Shaping a nanobody against a HigB family toxin

An arginine near the N terminus of the target projects from a beta strand, placing a positive charge beside a patch of hydrophobic side chains. The target is a HigB family toxin from a type II toxin-antitoxin system of Marinobacter, and the binder is a nanobody.

Target sequence: MRLVGRERVSSSNIGDPSAQAWLSVWMSEISEAQWSSPCDLLDHYPSAQDQGNGMFLFSIGDRGLYLEVLISFSQKIACILHISESNES

Starting nanobody: EVQLQASGGGLVQPGGSLRLSCAASGITFRINIMSWYRQAPGKQREVVATILSDGVTDYQDSVEGRFTISRDMAKNTVYLQMNSLKPEDTAVYFCNALSFYRGEQDYWGQGTQVTVSS

Co-folded model of the target and the binder:
């Protein structure tokens, strides 16, 4: 898939090395992915959350960080919108 | 009815510049992604540049540094400034709008011919 917004990851203030490693792998996998539907995505990332209207949340490890991504499967584009922190403890 | 009107194509010499415009009309909802595509004779349509609603841009490697995508939110118009044009940029250029309002919907404009020839 074509990945847009990589600079939002590199400019983030995430200091956790395991989260940075997860994001690095995720960006590589998305860029090479040939997903045709949300089902294909969820087969690869079962814990991803389909928010509807093309929005997906990916849990960055299990540390309460989420990657917000807008995905068009018809155009094969994934847009990194935001890295959100858990507000639940 | 959503309509995309692309314009600004023409014939230019190598090293020349053109500015393409794509005006969207009939839109009552947010457009999330706008892109320029091109298709040369006998080739598949390919993405050239993309702009997100928050202004983030992305470019095909072969045009990065030469082409600039921008948008005027008030006019619902996207532009493609093409500088340092090469013969390999010759193609029909199409604009595309992608919305996720009540599901994914894409809209295509009519093509505008760009020809770069000495």
């Amino acid at each position: 898939m074509r990945l847009v917004g990589r600079e939002r990851v590199s400019s983030s203030n995430i200091g956790d090395p395991s989260a940075q490693a997860w994001l690095s792998v995720w960006m590589s996998e998305i860029s090479e992915a040939q997903w045709s539907s949300p089902c294909d995505l969820l087969d690869h990332y079962p814990s991803a959350q389909d928010q509807g209207n093309g929005m997906f949340l990916f849990s960055i490890g299990d540390r309460g960080l989420y990657l917000e991504v807008l995905i068009s499967f018809s155009q094969k584009i994934a847009c990194i919108l935001h890295i959100s922190e858990s507000n639940e403890s | 009815e959503v309509q995309l009107q692309a314009s600004g194509g023409g014939l230019v010499q190598p090293g020349g510049s053109l500015r393409l415009s794509c005006a969207a009309s009939g839109i009552t909802f947010r457009i999330n992604i706008m892109s320029w595509y091109r298709q040369a004779p006998g080739k598949q349509r390919e993405v050239v540049a993309t702009i997100l609603s928050d202004g983030v841009t992305d470019y095909q490697d072969s045009v990065e540094g030469r082409f600039t995508i921008s948008r005027d939110m008030a006019k619902n118009t996207v532009y493609l400034q093409m500088n340092s044009l090469k013969p390999e940029d010759t193609a029909v250029y199409f604009c595309n709008a992608l919305s996720f309002y009540r599901g994914e919907q894409d809209y295509w404009g009519q093509g505008t011919q760009v020809t770069v020839s000495s």

All structures here are predicted, and every change in binding is a computational model's judgment of them, not a measurement. Residues are numbered sequentially along each chain, without an antibody numbering scheme.

That arginine, R2, forms a salt bridge with the binder's D58, while the target's R8 pairs with the binder's D54. The binder's I33 in CDR1, L52 in CDR2 and F100 in CDR3 cover the hydrophobic patch, which includes target V4, L70, I77 and C79. Each variant is compared with the baseline, the best design so far. Edits always refer to the binder.

The first variant is L52Y+D58M+N96T. L52 rests on target V4 and C79, D58 pairs with R2, and N96 hydrogen bonds to target Q75. The combination is predicted to impair binding severely. No reliable pose emerges, so crowding by tyrosine and loss of the salt bridge are only possible causes.

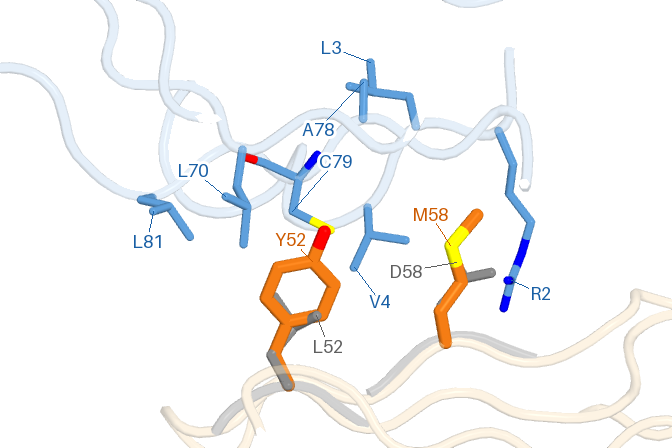
D58M and L52Y are laid onto the earlier pose near target R2, V4 and C79, with old side chains gray, new ones orange and target residues blue. Only one of the repeated predictions is pictured each time, with dashes for its possible hydrogen bonds; the discussion ignores those that don't recur across predictions.

In N32D+M34F+D106E, the original N32 lies against target L70, M34 has no lasting contact, and D106 grazes target Q75. These edits are predicted to be tolerated, without gain, and the baseline stays. E106 hydrogen bonds to Q75 while D32 draws back from L70, so the effects may cancel.

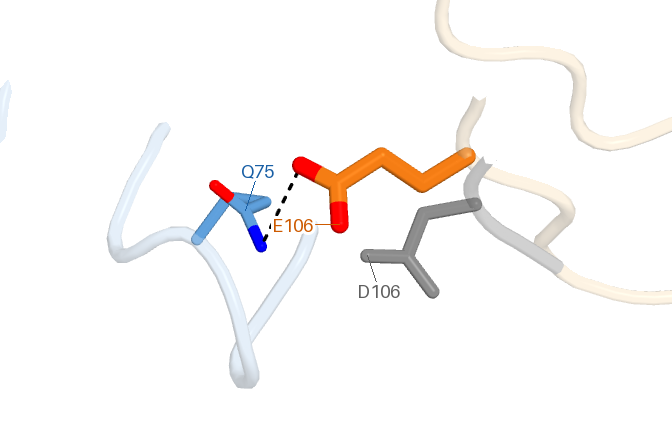
D106E is shown beside target Q75.

L98I alters a CDR3 residue that leans on target Q75. It is predicted to improve binding and becomes the baseline. I98 touches both S72 and Q75, the binder's E104 gains hydrogen bonds to the backbone of target F73 and S74, and D106 replaces N96 as a partner for Q75. Binder N32 loosens from L70. Branching closer to the backbone may help CDR3 settle against this target loop.

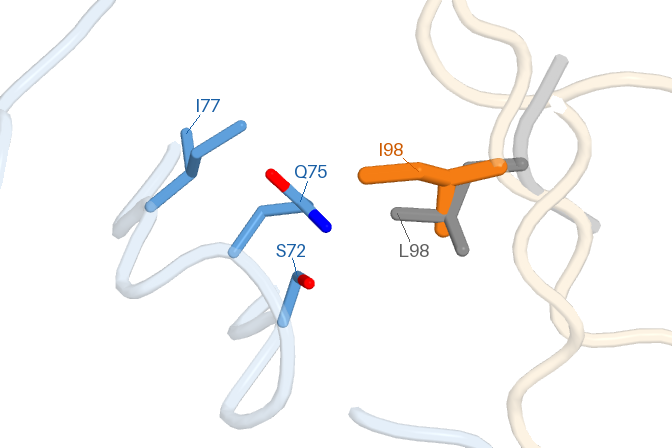
L98I is shown with target S72, Q75 and I77.

L52I+T57I+F100M changes the leucine on target V4 and C79, a threonine that brushes target E7, and the ring spanning target N53, G54, L70, I71 and S72. The variant is predicted to be damaging and is dropped. I52 keeps its partners, but I57 leaves E7 and M100 misses G54 and I71. Losing the broad ring is a plausible cause, though it is not isolated.

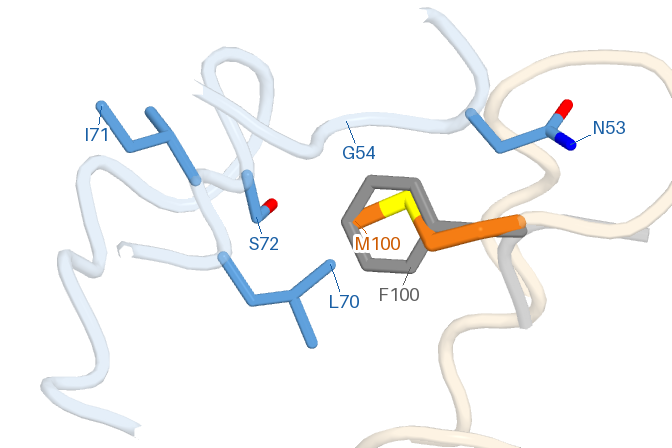
F100M is shown with target N53, G54, L70, I71 and S72.

I33Y replaces an isoleucine seated on target L70 and C79. This edit alone is predicted to impair binding greatly, and isoleucine stays. The complex cannot be placed with confidence, which suggests too little room for a long, polar-tipped ring.

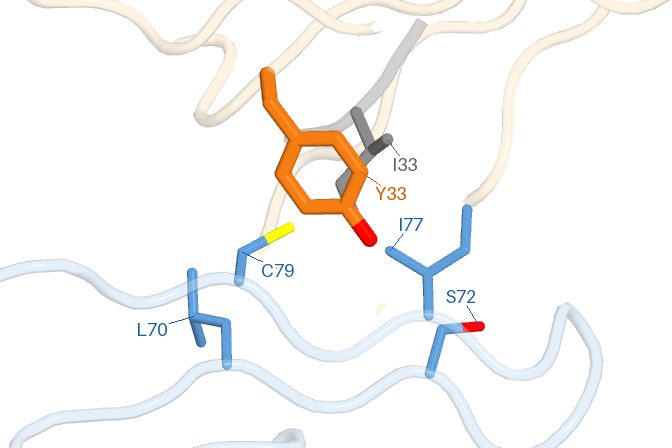
I33Y is shown among target L70, S72, I77 and C79.

L52F puts a ring where leucine meets target V4 and C79. It is predicted to impair binding and is set aside. F52 keeps those neighbors and reaches I77, but the binder's I33 loses its contact with C79. The larger residue probably gains surface at the expense of the fit next door.

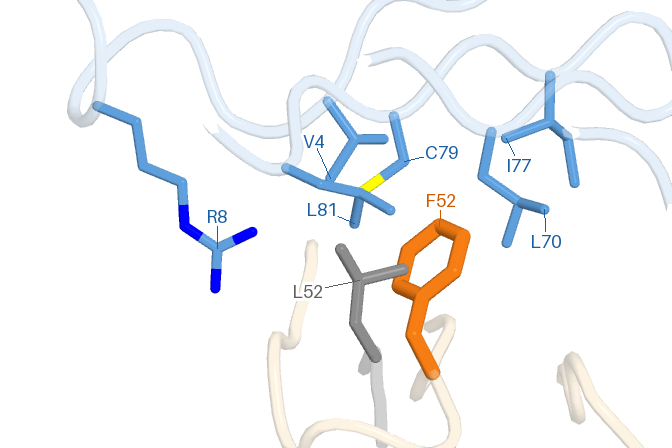
L52F is shown with target V4, I77, C79 and their neighbors.

L52Y+F100W+R102K enlarges the residue over target V4 and C79 and the ring over target L70, and swaps an arginine that skims target N53. The result is predicted to be highly damaging and is not kept. Without a dependable pose the cause is uncertain, although L52F makes another ring at 52 suspect.

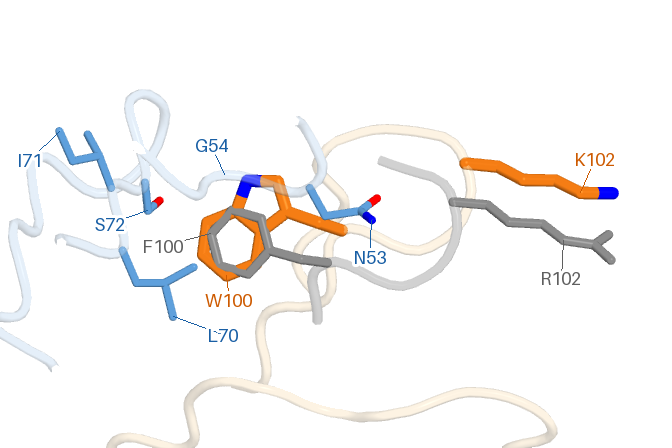
F100W and R102K are shown near target N53, G54, L70 and S72.

I33A+V56T+T57A edits residues that touch, respectively, target L70 and C79, R8, and faintly E7. The set is predicted to impair binding sharply, so the baseline holds. No trustworthy arrangement is found. Alanine at 33 may leave a cavity, and threonine at 56 may put a hydroxyl where a nonpolar surface fits better.

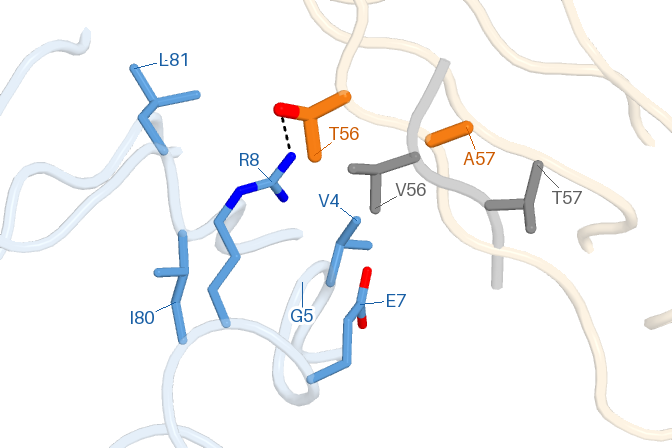
V56T and T57A are shown near target V4, G5, E7 and R8.

F100Y adds a hydroxyl to the ring lying across target N53, G54 and L70 through S72. The edit is predicted to be tolerated, with no clear benefit, and is not adopted. Y100 hydrogen bonds to the backbone of I71 and S72, while binder D106 packs less closely on Q75. The new bonds may only repay the cost of stripping water from the hydroxyl.

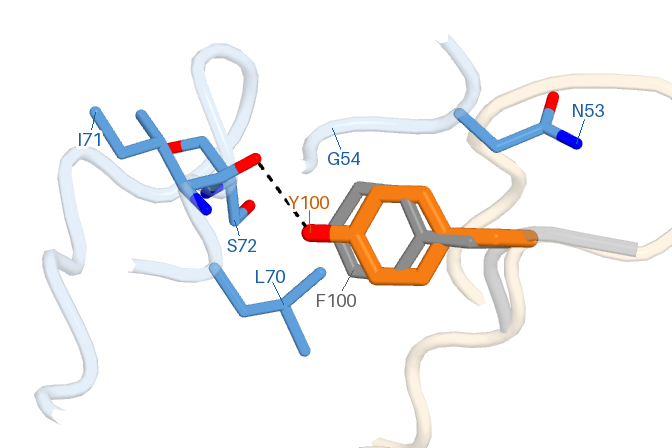
F100Y is shown against target N53, G54, L70, I71 and S72.

S35V+D58G+F100Y combines that tyrosine with edits at S35, which just reaches target R2, and D58, its salt bridge partner. Predicted to be very damaging, the variant is discarded. The salt bridge disappears, binder T50 trades its hydrogen bond to R2 for contact with V4, and V35 only grazes I77. Since F100Y alone is neutral, the other edits probably do the harm by leaving R2 without its polar partners.

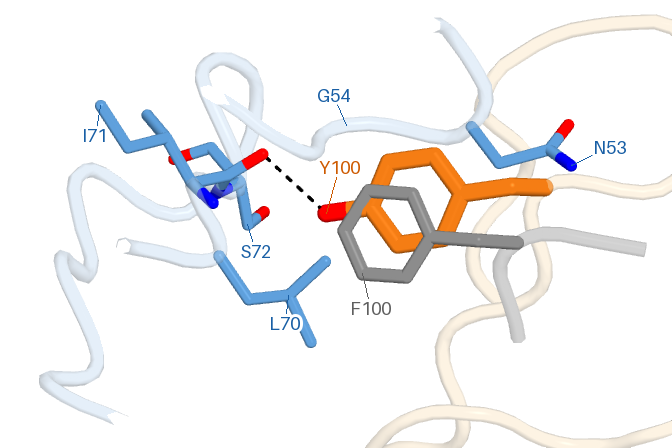
The F100Y edit of this variant is shown with target N53, G54 and L70 through S72.

In F29S+I33A+V56T, F29 has no stable target contact, I33 sits on target L70 and C79, and V56 lies along target R8. These edits are predicted to impair binding severely and are left behind. The pose is again unresolved. The recurring pair I33A+V56T is the likely cause, but its members cannot be separated.

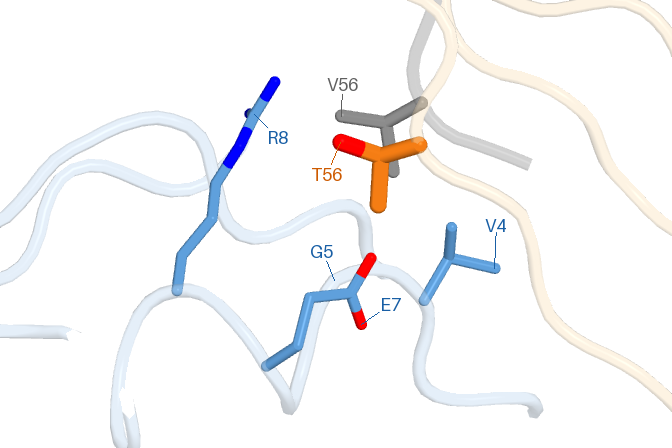
V56T is shown with target V4, G5, E7 and R8.

D106Q removes the charge from a residue hydrogen bonded to target Q75. Binding is predicted to be about unchanged, and aspartate remains. Q106 keeps the bond, so charge appears unnecessary here. Elsewhere, binder N32 regains L70 while E104 loses its bonds to the target backbone.

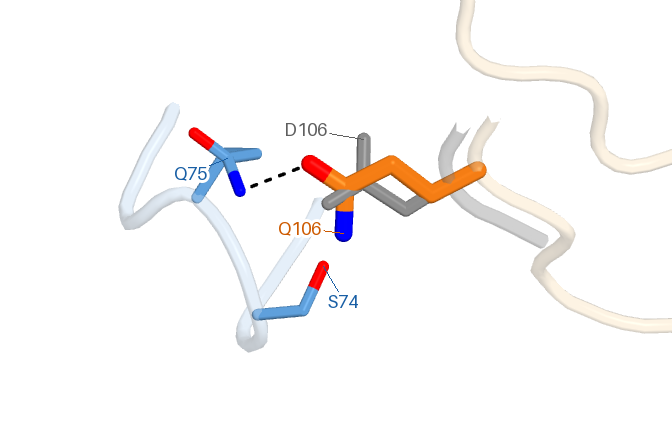
D106Q is shown beside target S74 and Q75.

N32Q+V56L+F100Y alters a light contact with target L70, the valine on target R8, and the ring beside target I71 and S72. Together the edits are predicted to be advantageous, and all enter the baseline. L56 extends to V4 and G5, Y100 makes its backbone hydrogen bonds, and Q32 still only brushes L70. Binder I33, L52 and D106 lose packing on C79, V4 and Q75, respectively. The longer reach of leucine is an attractive explanation, but no variant tests it alone.

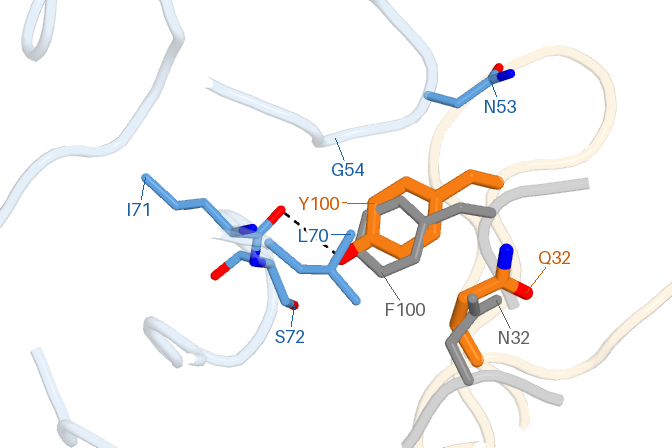
F100Y and N32Q are shown with target N53, G54, L70, I71 and S72.

T50K replaces a threonine that hydrogen bonds to target R2. It is predicted to be strongly damaging, and threonine is retained. K50 turns to Q75 and I77, and binder V47 loses contact with R2, although the backbone of binder Y59 picks up a bond to it. A long, positive side chain probably suits the arginine's surroundings poorly.

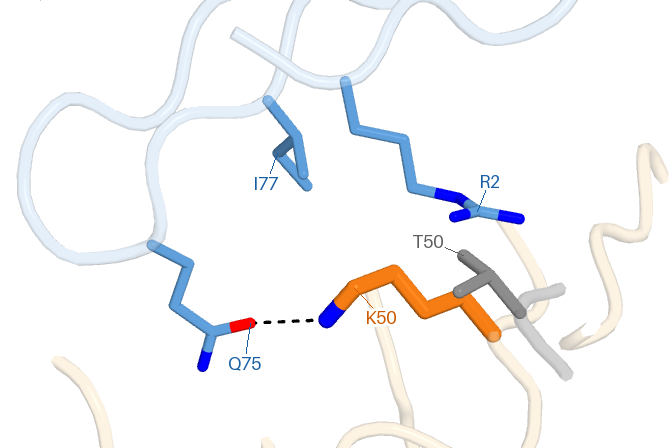
T50K is shown with target R2, Q75 and I77.

I98L restores leucine where isoleucine touches target S72 and Q75. The reversal is predicted to impair binding, so I98 stays. Leucine touches the same residues, and the contacts therefore do not explain the preference, which may lie in side chain shape.

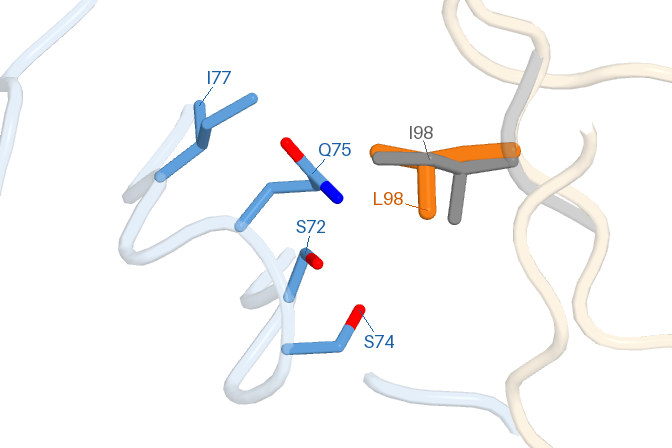
I98L is shown with target S72, S74, Q75 and I77.

S53R changes a CDR2 serine with no persistent target contact. It is predicted to improve binding and is carried forward. R53 makes no persistent contact either, so the interface offers no direct explanation.

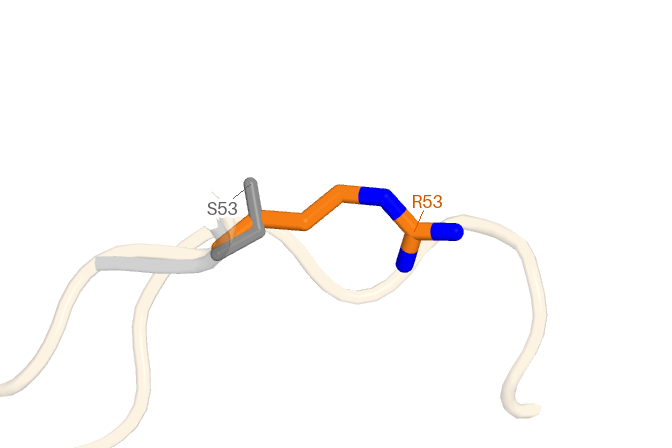
S53R is shown with no target residue close enough to draw.

The best design carries N32Q+S53R+V56L+L98I+F100Y. Its interface is modelled with confidence, and it is predicted to bind far better than the starting nanobody.

Final nanobody: EVQLQASGGGLVQPGGSLRLSCAASGITFRIQIMSWYRQAPGKQREVVATILRDGLTDYQDSVEGRFTISRDMAKNTVYLQMNSLKPEDTAVYFCNAISYYRGEQDYWGQGTQVTVSS

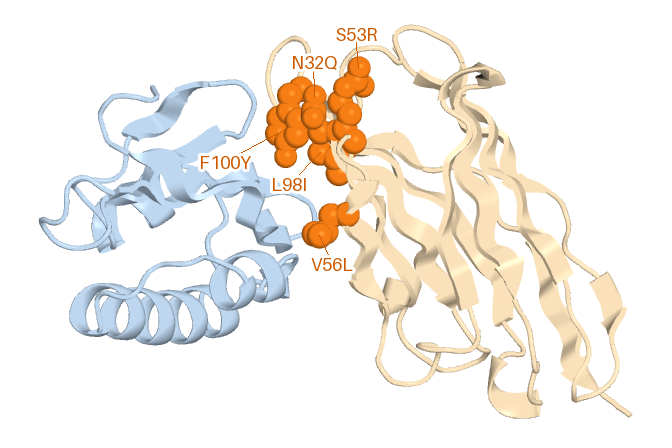
The final complex is shown with the target pale blue, the binder pale orange and side chains that differ from the start as orange spheres.

The predictions favor a binder that meets the target's arginines with acids, D58 for R2 and D54 for R8, and keeps a small hydrogen bonding residue at 50. Over the hydrophobic strands they favor medium aliphatic side chains, I33 and L52, with L56 supported only as part of a combination. In CDR3 they favor isoleucine over leucine at 98 and accept phenylalanine or tyrosine at 100, while binder Y37, E104 and D106 supply hydrogen bonds to the target's S72 to Q75 stretch. Arginine at 53 helps for reasons that remain unclear. The changes to avoid are aromatic rings at 33 or 52 and lysine at 50, and probably also removing the acid at 58 or pairing alanine at 33 with threonine at 56.